# Design review: a minibinder against a DUF6876 protein

The target is a DUF6876 domain-containing protein from Alphaproteobacteria, possibly represented here by a single domain.

Target sequence: MDKTEIGQFKNELAQFNGAERFYRHPMNQQILFTDGVKFFAERAGAFWLLDILATELNEIRKVEEFIVVRLNVTGSKAVLISDDGNDNVLHTKNISLTDAPEGEWKFYMVVADRDANDRVTMTTIMLPSEY

The starting design is a 74-residue minibinder: NLSEAELKAMSDAEWQKYLIKKFDEYVAEADEIKRNNSDPKVAKRLVAEAYAELKRLLDLAIALGVKSNYEEVQ

Computed backbone of the complex, before any changes:
Amino acid sequence: MDKTEIGQFKNELAQFNGAERFYRHPMNQQILFTDGVKFFAERAGAFWLLDILATELNEIRKVEEFIVVRLNVTGSKAVLISDDGNDNVLHTKNISLTDAPEGEWKFYMVVADRDANDRVTMTTIMLPSEY
Amino acid sequence: NLSEAELKAMSDAEWQKYLIKKFDEYVAEADEIKRNNSDPKVAKRLVAEAYAELKRLLDLAIALGVKSNYEEVQ
Repeated sequence: MDKTEIGQFKNELAQFNGAERFYRHPMNQQILFTDGVKFFAERAGAFWLLDILATELNEIRKVEEFIVVRLNVTGSKAVLISDDGNDNVLHTKNISLTDAPEGEWKFYMVVADRDANDRVTMTTIMLPSEY
Repeated sequence: NLSEAELKAMSDAEWQKYLIKKFDEYVAEADEIKRNNSDPKVAKRLVAEAYAELKRLLDLAIALGVKSNYEEVQ
């Protein structure tokens, strides 16, 4: 994806402003993602990102109401950094090889449901524009 | 557990099914660890150690370019 295509892609992502459809992660049934996140994963070839979020952050999302996720892509490498929205880093992962487009890509993980004992039962991955 | 040769021979659909199974096994082990370890620092460390096999499988699936199918929630 060249610089012009990346700019168009960012504009398309900004059009997602309220999720009407949700998708369930195949490995972790407590993780949902929005229309906009599905669009990102399809266009960026980045469903692997959703796999990482659904597994490596599974314990963290149960105790954090709101998580900011940043994917910083430089060349063929990336750094995934997640924080609590207050500059407290929760998780970091280096990604040695990716075809994802260059730049910084941002997502939220937000608690969507709890059971009668106040345990988190659903967390949604969304774009900031969908929050 | 499947050998590396068996893993590399799996289709995308077989990988998805296997990863679901391995995730379920990890969750069950993590729950047992938390049940058996009252010190939260010890439980956190053992849960992280239990994740290691699933992490290895995910890293391999990513390196192989495995694709997943995702379905809408009704």

One side of the target site is helical, with hydrophobic F47, W48 and I52 among polar and charged D51, T55, E56, N58, E59 and K62. The other is a stretch of strand and loop from R21 to N28, where P26 and M27 offer a nonpolar surface. Target strands also contribute F33 and K93. The binder meets this site with helix 2, helix 3 and its C-terminal loop.

All structures and binding effects described here are computed, and none has been measured. Each mutant is made from the parent, meaning the best binder design so far, and compared with it.

## The helical face over target M27, W48 and T55

L58Y changes a helix 3 leucine that rests against target M27 and T55. The mutant is a much poorer predicted binder. The tyrosine keeps M27 and hydrogen-bonds to target D51, but it leaves T55, and binder Q16 and I20 come away from target P26. The larger ring probably displaces helix 2, at a cost the hydrogen bond cannot repay.

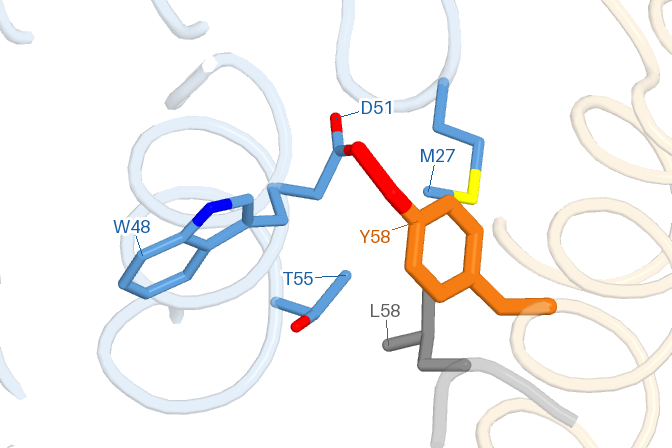
L58Y, with the old side chain in gray, the new one in orange, and target M27, W48, D51 and T55 in blue. In every panel, a dashed line is a polar contact in that particular model; the text goes by what most predictions agree on, which may be fewer bonds.

L19N replaces a helix 2 leucine that also lies against target M27. The calculation disfavors it. Asparagine only grazes the methionine, and a short polar amide is likely a poor cover for that greasy side chain.

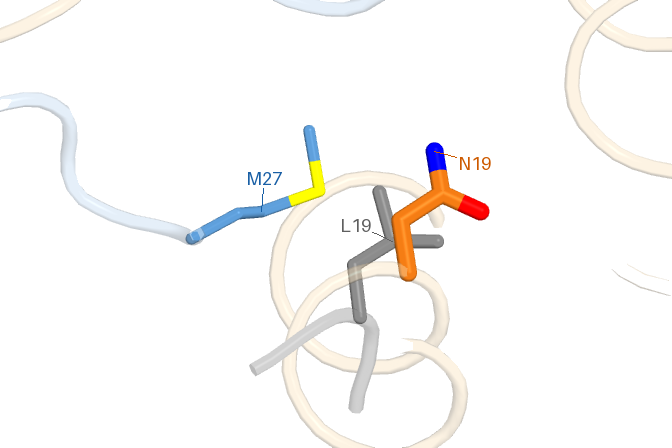
L19N beside target M27.

I62K puts lysine in place of a helix 3 isoleucine touching target W48 and I52. Predicted binding is about the same, and the parent stays. The lysine retains W48 and hydrogen-bonds to the backbone of target L97, while the I52 contact and the salt bridge from binder D59 to target K93 disappear. These gains and losses may cancel.

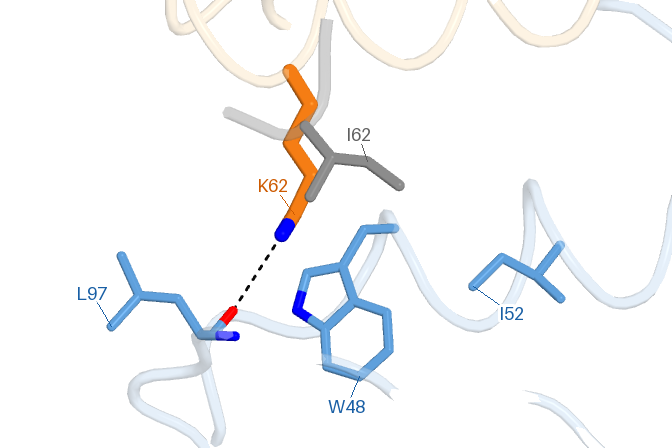
I62K with target W48, I52 and L97.

L54F alters a helix 3 leucine in contact with target T55. The calculation strongly favors this mutant, which becomes the parent. Phenylalanine still sits on T55, but its neighbors adjust: binder L58 moves from target M27 to D51 and I52, binder F23 also leaves M27, and binder Y51 now hydrogen-bonds to the backbone of target E56. The ring plausibly fills the space over T55 better and reseats the helices, though its own contacts do not explain the size of the gain.

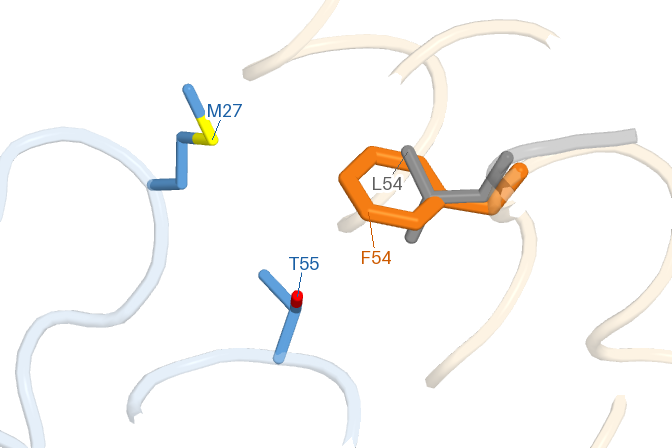
L54F with target M27 and T55.

F23L removes a helix 2 ring that lies among target N28, T55 and N58. The result is a far poorer predicted binder. Leucine keeps N28 and T55 and picks up target M27, but no longer reaches N58. Binder K55 gains contact with target E56, while binder V47 loses target E59. Hydrophobicity alone seems insufficient without the ring's reach and flat shape.

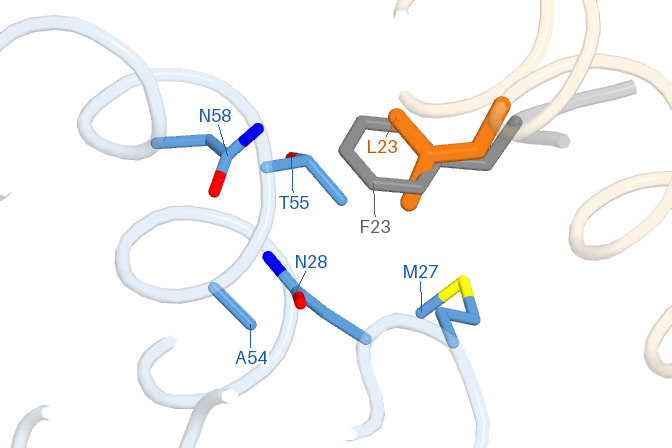
F23L among target M27, N28, A54, T55 and N58.

## The periphery and the patch around target T55

E72R reverses the charge of a C-terminal loop glutamate that touches target Y23 and forms a salt bridge with target R21. The calculation shows no real preference, so the glutamate stays. Arginine keeps only Y23, and contacts from binder Q16 to target P26 and from binder V73 to target F22 are lost. The salt bridge appears to be worth little, as is common near solvent.

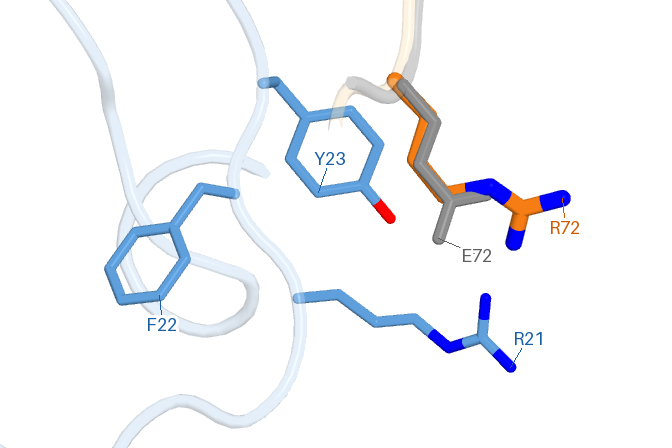
E72R alongside target R21, F22 and Y23.

E49Q neutralizes a helix 3 glutamate with no lasting target contact. The prediction is essentially unchanged, and the mutation is not kept. Glutamine finds no partner either, which suggests this charge lies outside the working interface.

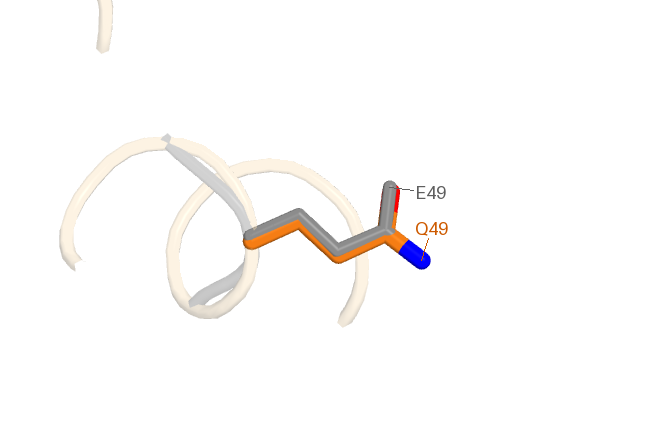
E49Q, with no target residue near enough to draw.

F23H offers a different ring where the binder's phenylalanine meets target N28, T55 and N58. It is strongly disfavored by the calculation. Histidine keeps T55 and hydrogen-bonds to the backbone of target M27, but gives up N28 and N58. Binder V47 again loses target E59, and binder Y51 no longer rests on T55. A smaller, more polar ring probably fills this space poorly.

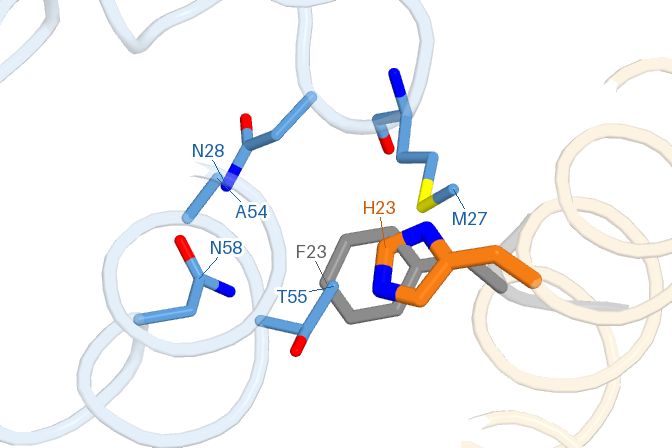
F23H among target M27, N28, A54, T55 and N58.

A48E adds a charge at a helix 3 alanine that does not engage the target. Mutant and parent come out about level in the calculation, and the parent is retained. The glutamate makes no persistent contact, so it presumably stays clear of the target's acidic helix.

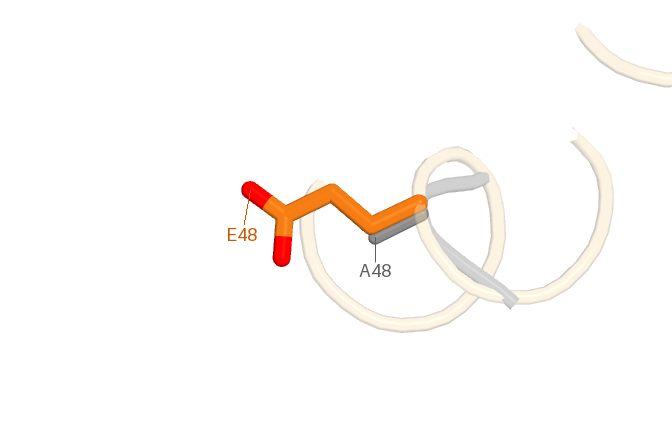
A48E, with no target residue within drawing distance.

F54V shrinks the helix 3 phenylalanine that covers target T55. This mutant is a poorer predicted binder. Valine has no stable hold on the target, and new contacts elsewhere do not compensate: binder F23 touches target M27, while binder S68 and Y70 hydrogen-bond to target D51 and the F47 backbone, respectively. With both leucine and valine behind phenylalanine, the position seems to need bulk and reach.

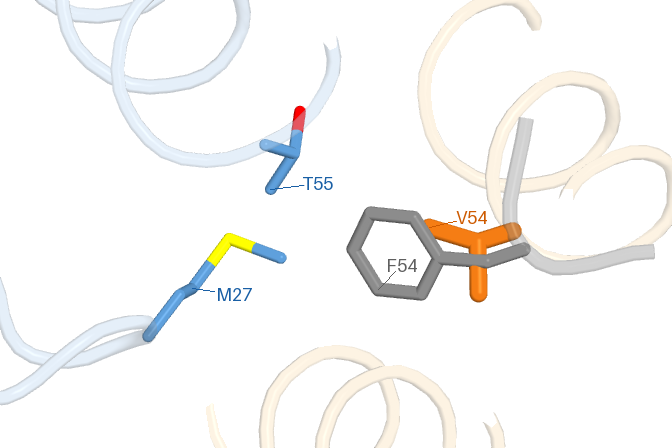
F54V with target M27 and T55.

## Around target N58 and E59, and along the C-terminal loop

K34L replaces a helix 2 lysine that forms a salt bridge with target E59 but also sits near the positive charge of target K62. The calculation disfavors the change. Leucine hardly reaches E59, and binder V47 loses its contact with that residue too. Depriving the carboxylate of a polar partner likely outweighs any relief from repulsion.

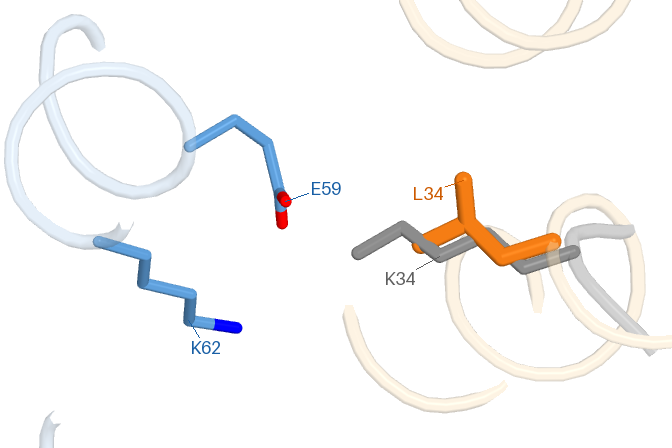
K34L near target E59 and K62.

E72A trims away the loop glutamate that lies against target R21 and Y23. Predicted binding scarcely moves, and the parent stands. Alanine makes no regular contact, and the backbone hydrogen bonds from binder E71 and V73 to target R24 and F22 are lost. Binder Q16 also leaves target P26, while binder S68 gains a hydrogen bond to target D51. Taken with E72R, this suggests that the tip of the loop contributes little.

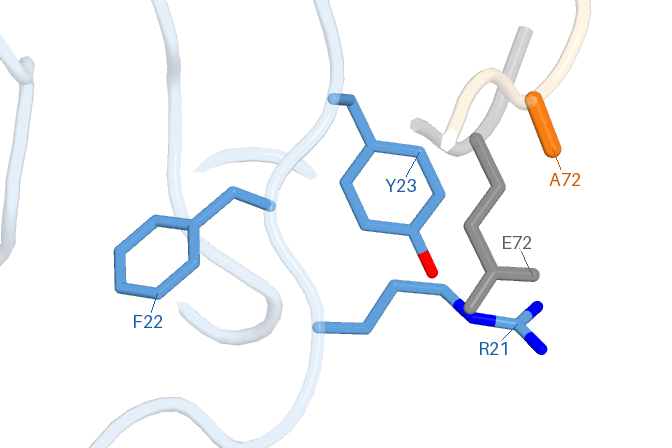
E72A alongside target R21, F22 and Y23.

F23Y adds a hydroxyl to the helix 2 ring seated against target N28, T55 and N58. The mutant is a much poorer predicted binder. Tyrosine keeps T55 and hydrogen-bonds to N58, but loses N28. As with histidine, binder V47 and Y51 lose their packing against target E59 and T55. The three substitutions together suggest a snug fit for phenylalanine, with other shapes disturbing the neighboring helix 3.

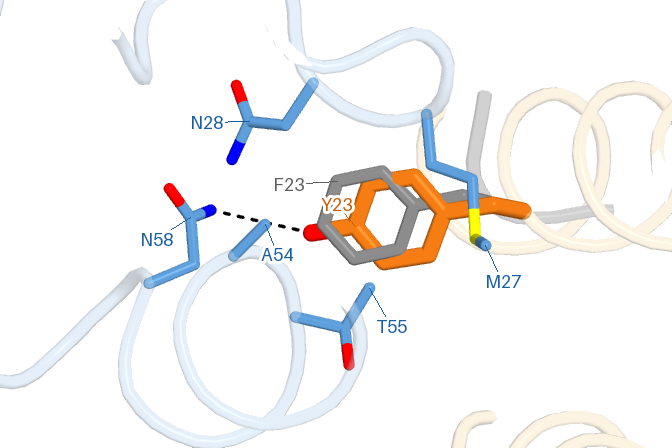
F23Y among target M27, N28, A54, T55 and N58.

Y26A removes a helix 2 tyrosine that only brushes target E59. It yields a better predicted binder and joins L54F in the parent. Alanine itself has no consistent target contact. Instead, binder Y51 leaves target T55 and hydrogen-bonds to target N58 and E59. Removing the ring may give Y51 room to settle there, apparently enough to offset binder D31 approaching the similarly charged E59 and binder Q16 leaving target P26.

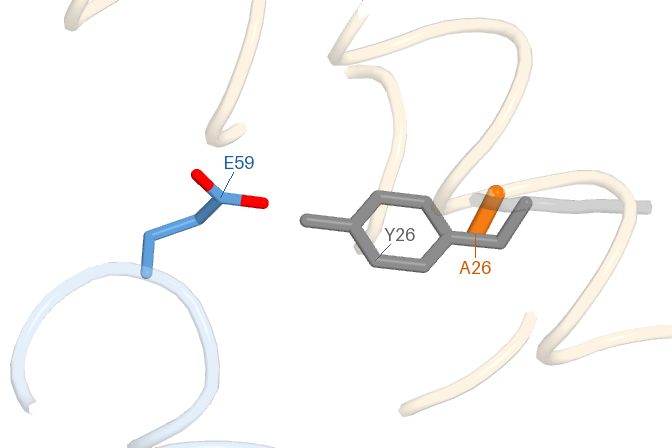
Y26A near target E59.

S68M lengthens a C-terminal loop serine that is only marginally in touch with target P26, M27 and D51. The calculation favors the mutation, and it is carried forward with the other two. Methionine settles against all three residues, and binder F54 now reaches target M27 as well. The flexible, mostly nonpolar chain probably fills a gap beside P26 and M27 that serine leaves open.

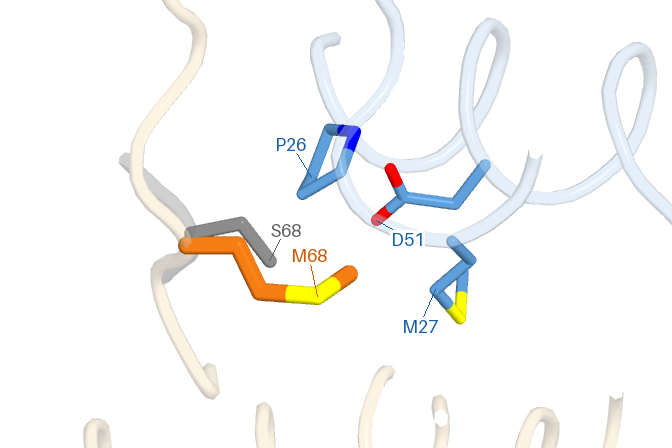
S68M with target P26, M27 and D51.

K34H exchanges the helix 2 lysine, still paired with target E59 and close to target K62, for histidine. The mutant is neither favored nor disfavored by the calculation, so lysine remains. Histidine hydrogen-bonds to E59 without the charge conflict at K62. Read beside K34L, this implies that a polar partner for E59 matters more than a full positive charge.

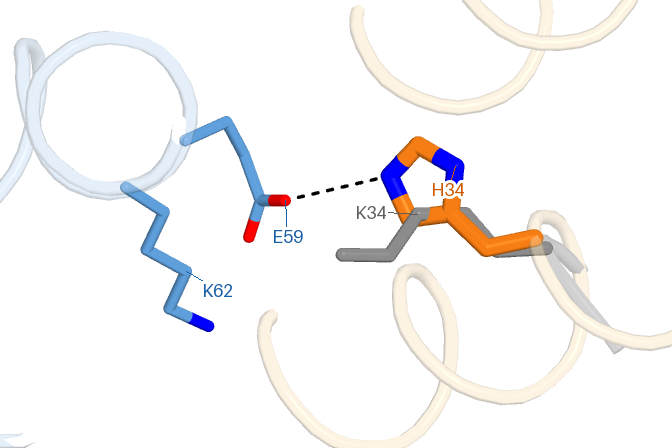
K34H near target E59 and K62.

## Helix 3 beside target W48 and K93

I62P introduces proline where the binder's isoleucine lies against target W48 and I52. The outcome is a poorer predicted binder. Proline holds neither residue, and binder M68 loses contact with target D51. Whereas lysine still covers W48, proline likely leaves it bare and, lacking a backbone amide hydrogen, may also distort helix 3.

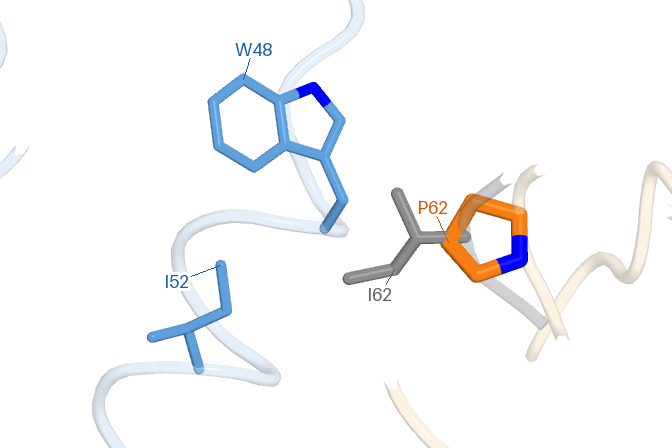
I62P with target W48 and I52.

D59N neutralizes a helix 3 aspartate that forms a salt bridge with target K93 while lying near the acidic target E56. The prediction is much the same, and the mutation is not adopted. Asparagine hydrogen-bonds to K93, and the weaker attraction is perhaps balanced by the end of repulsion from E56.

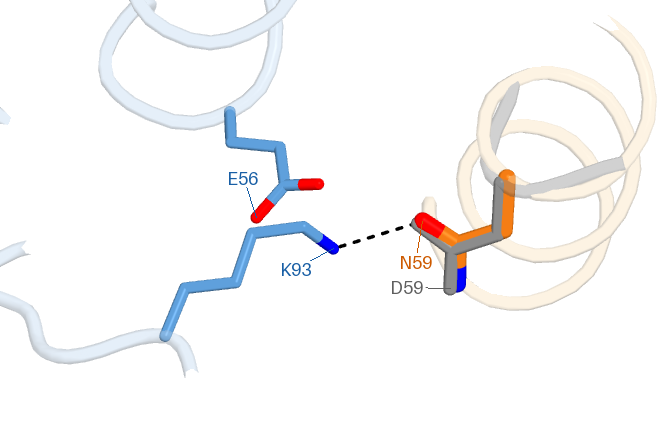
D59N with target E56 and K93.

## The interface as a whole

The best design is Y26A/L54F/S68M, a far better predicted binder than the start, with a confidently modelled interface.

Its sequence is: NLSEAELKAMSDAEWQKYLIKKFDEAVAEADEIKRNNSDPKVAKRLVAEAYAEFKRLLDLAIALGVKMNYEEVQ

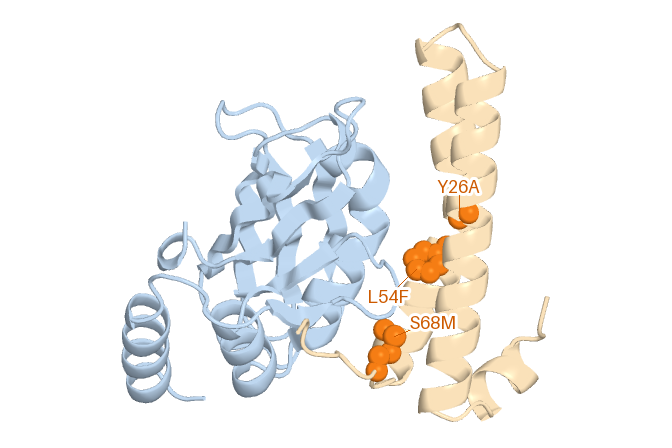
The final complex, with the target in pale blue, the binder in pale orange, and the side chains changed by Y26A/L54F/S68M as orange spheres.

The predictions favor a closely fitted nonpolar surface over target P26, M27 and T55. On the binder, this means phenylalanine at 23 and 54, leucine at 19 and 58, and methionine at 68. Binder position 62 appears to need a helix-compatible side chain that reaches target W48, and both isoleucine and lysine serve. Binder I20 and Y70 also lie against target P26, but neither is tested by mutation.

Around target N58 and E59, the predictions favor polar partners: lysine or histidine at binder position 34, and a small residue at 26, which may let binder Y51 hydrogen-bond there. Binder positions 48, 49, 59 and 72 tolerate the charge changes tried, with no predicted gain.

The calculation argues against a small side chain at binder position 54, a short polar one at 19, a nonpolar one at 34, proline at 62, and every tested departure from F23. It also argues against trading fit for a hydrogen bond in the center of the interface: L58Y, F23H and F23Y each make a new one, and each is a far poorer predicted binder.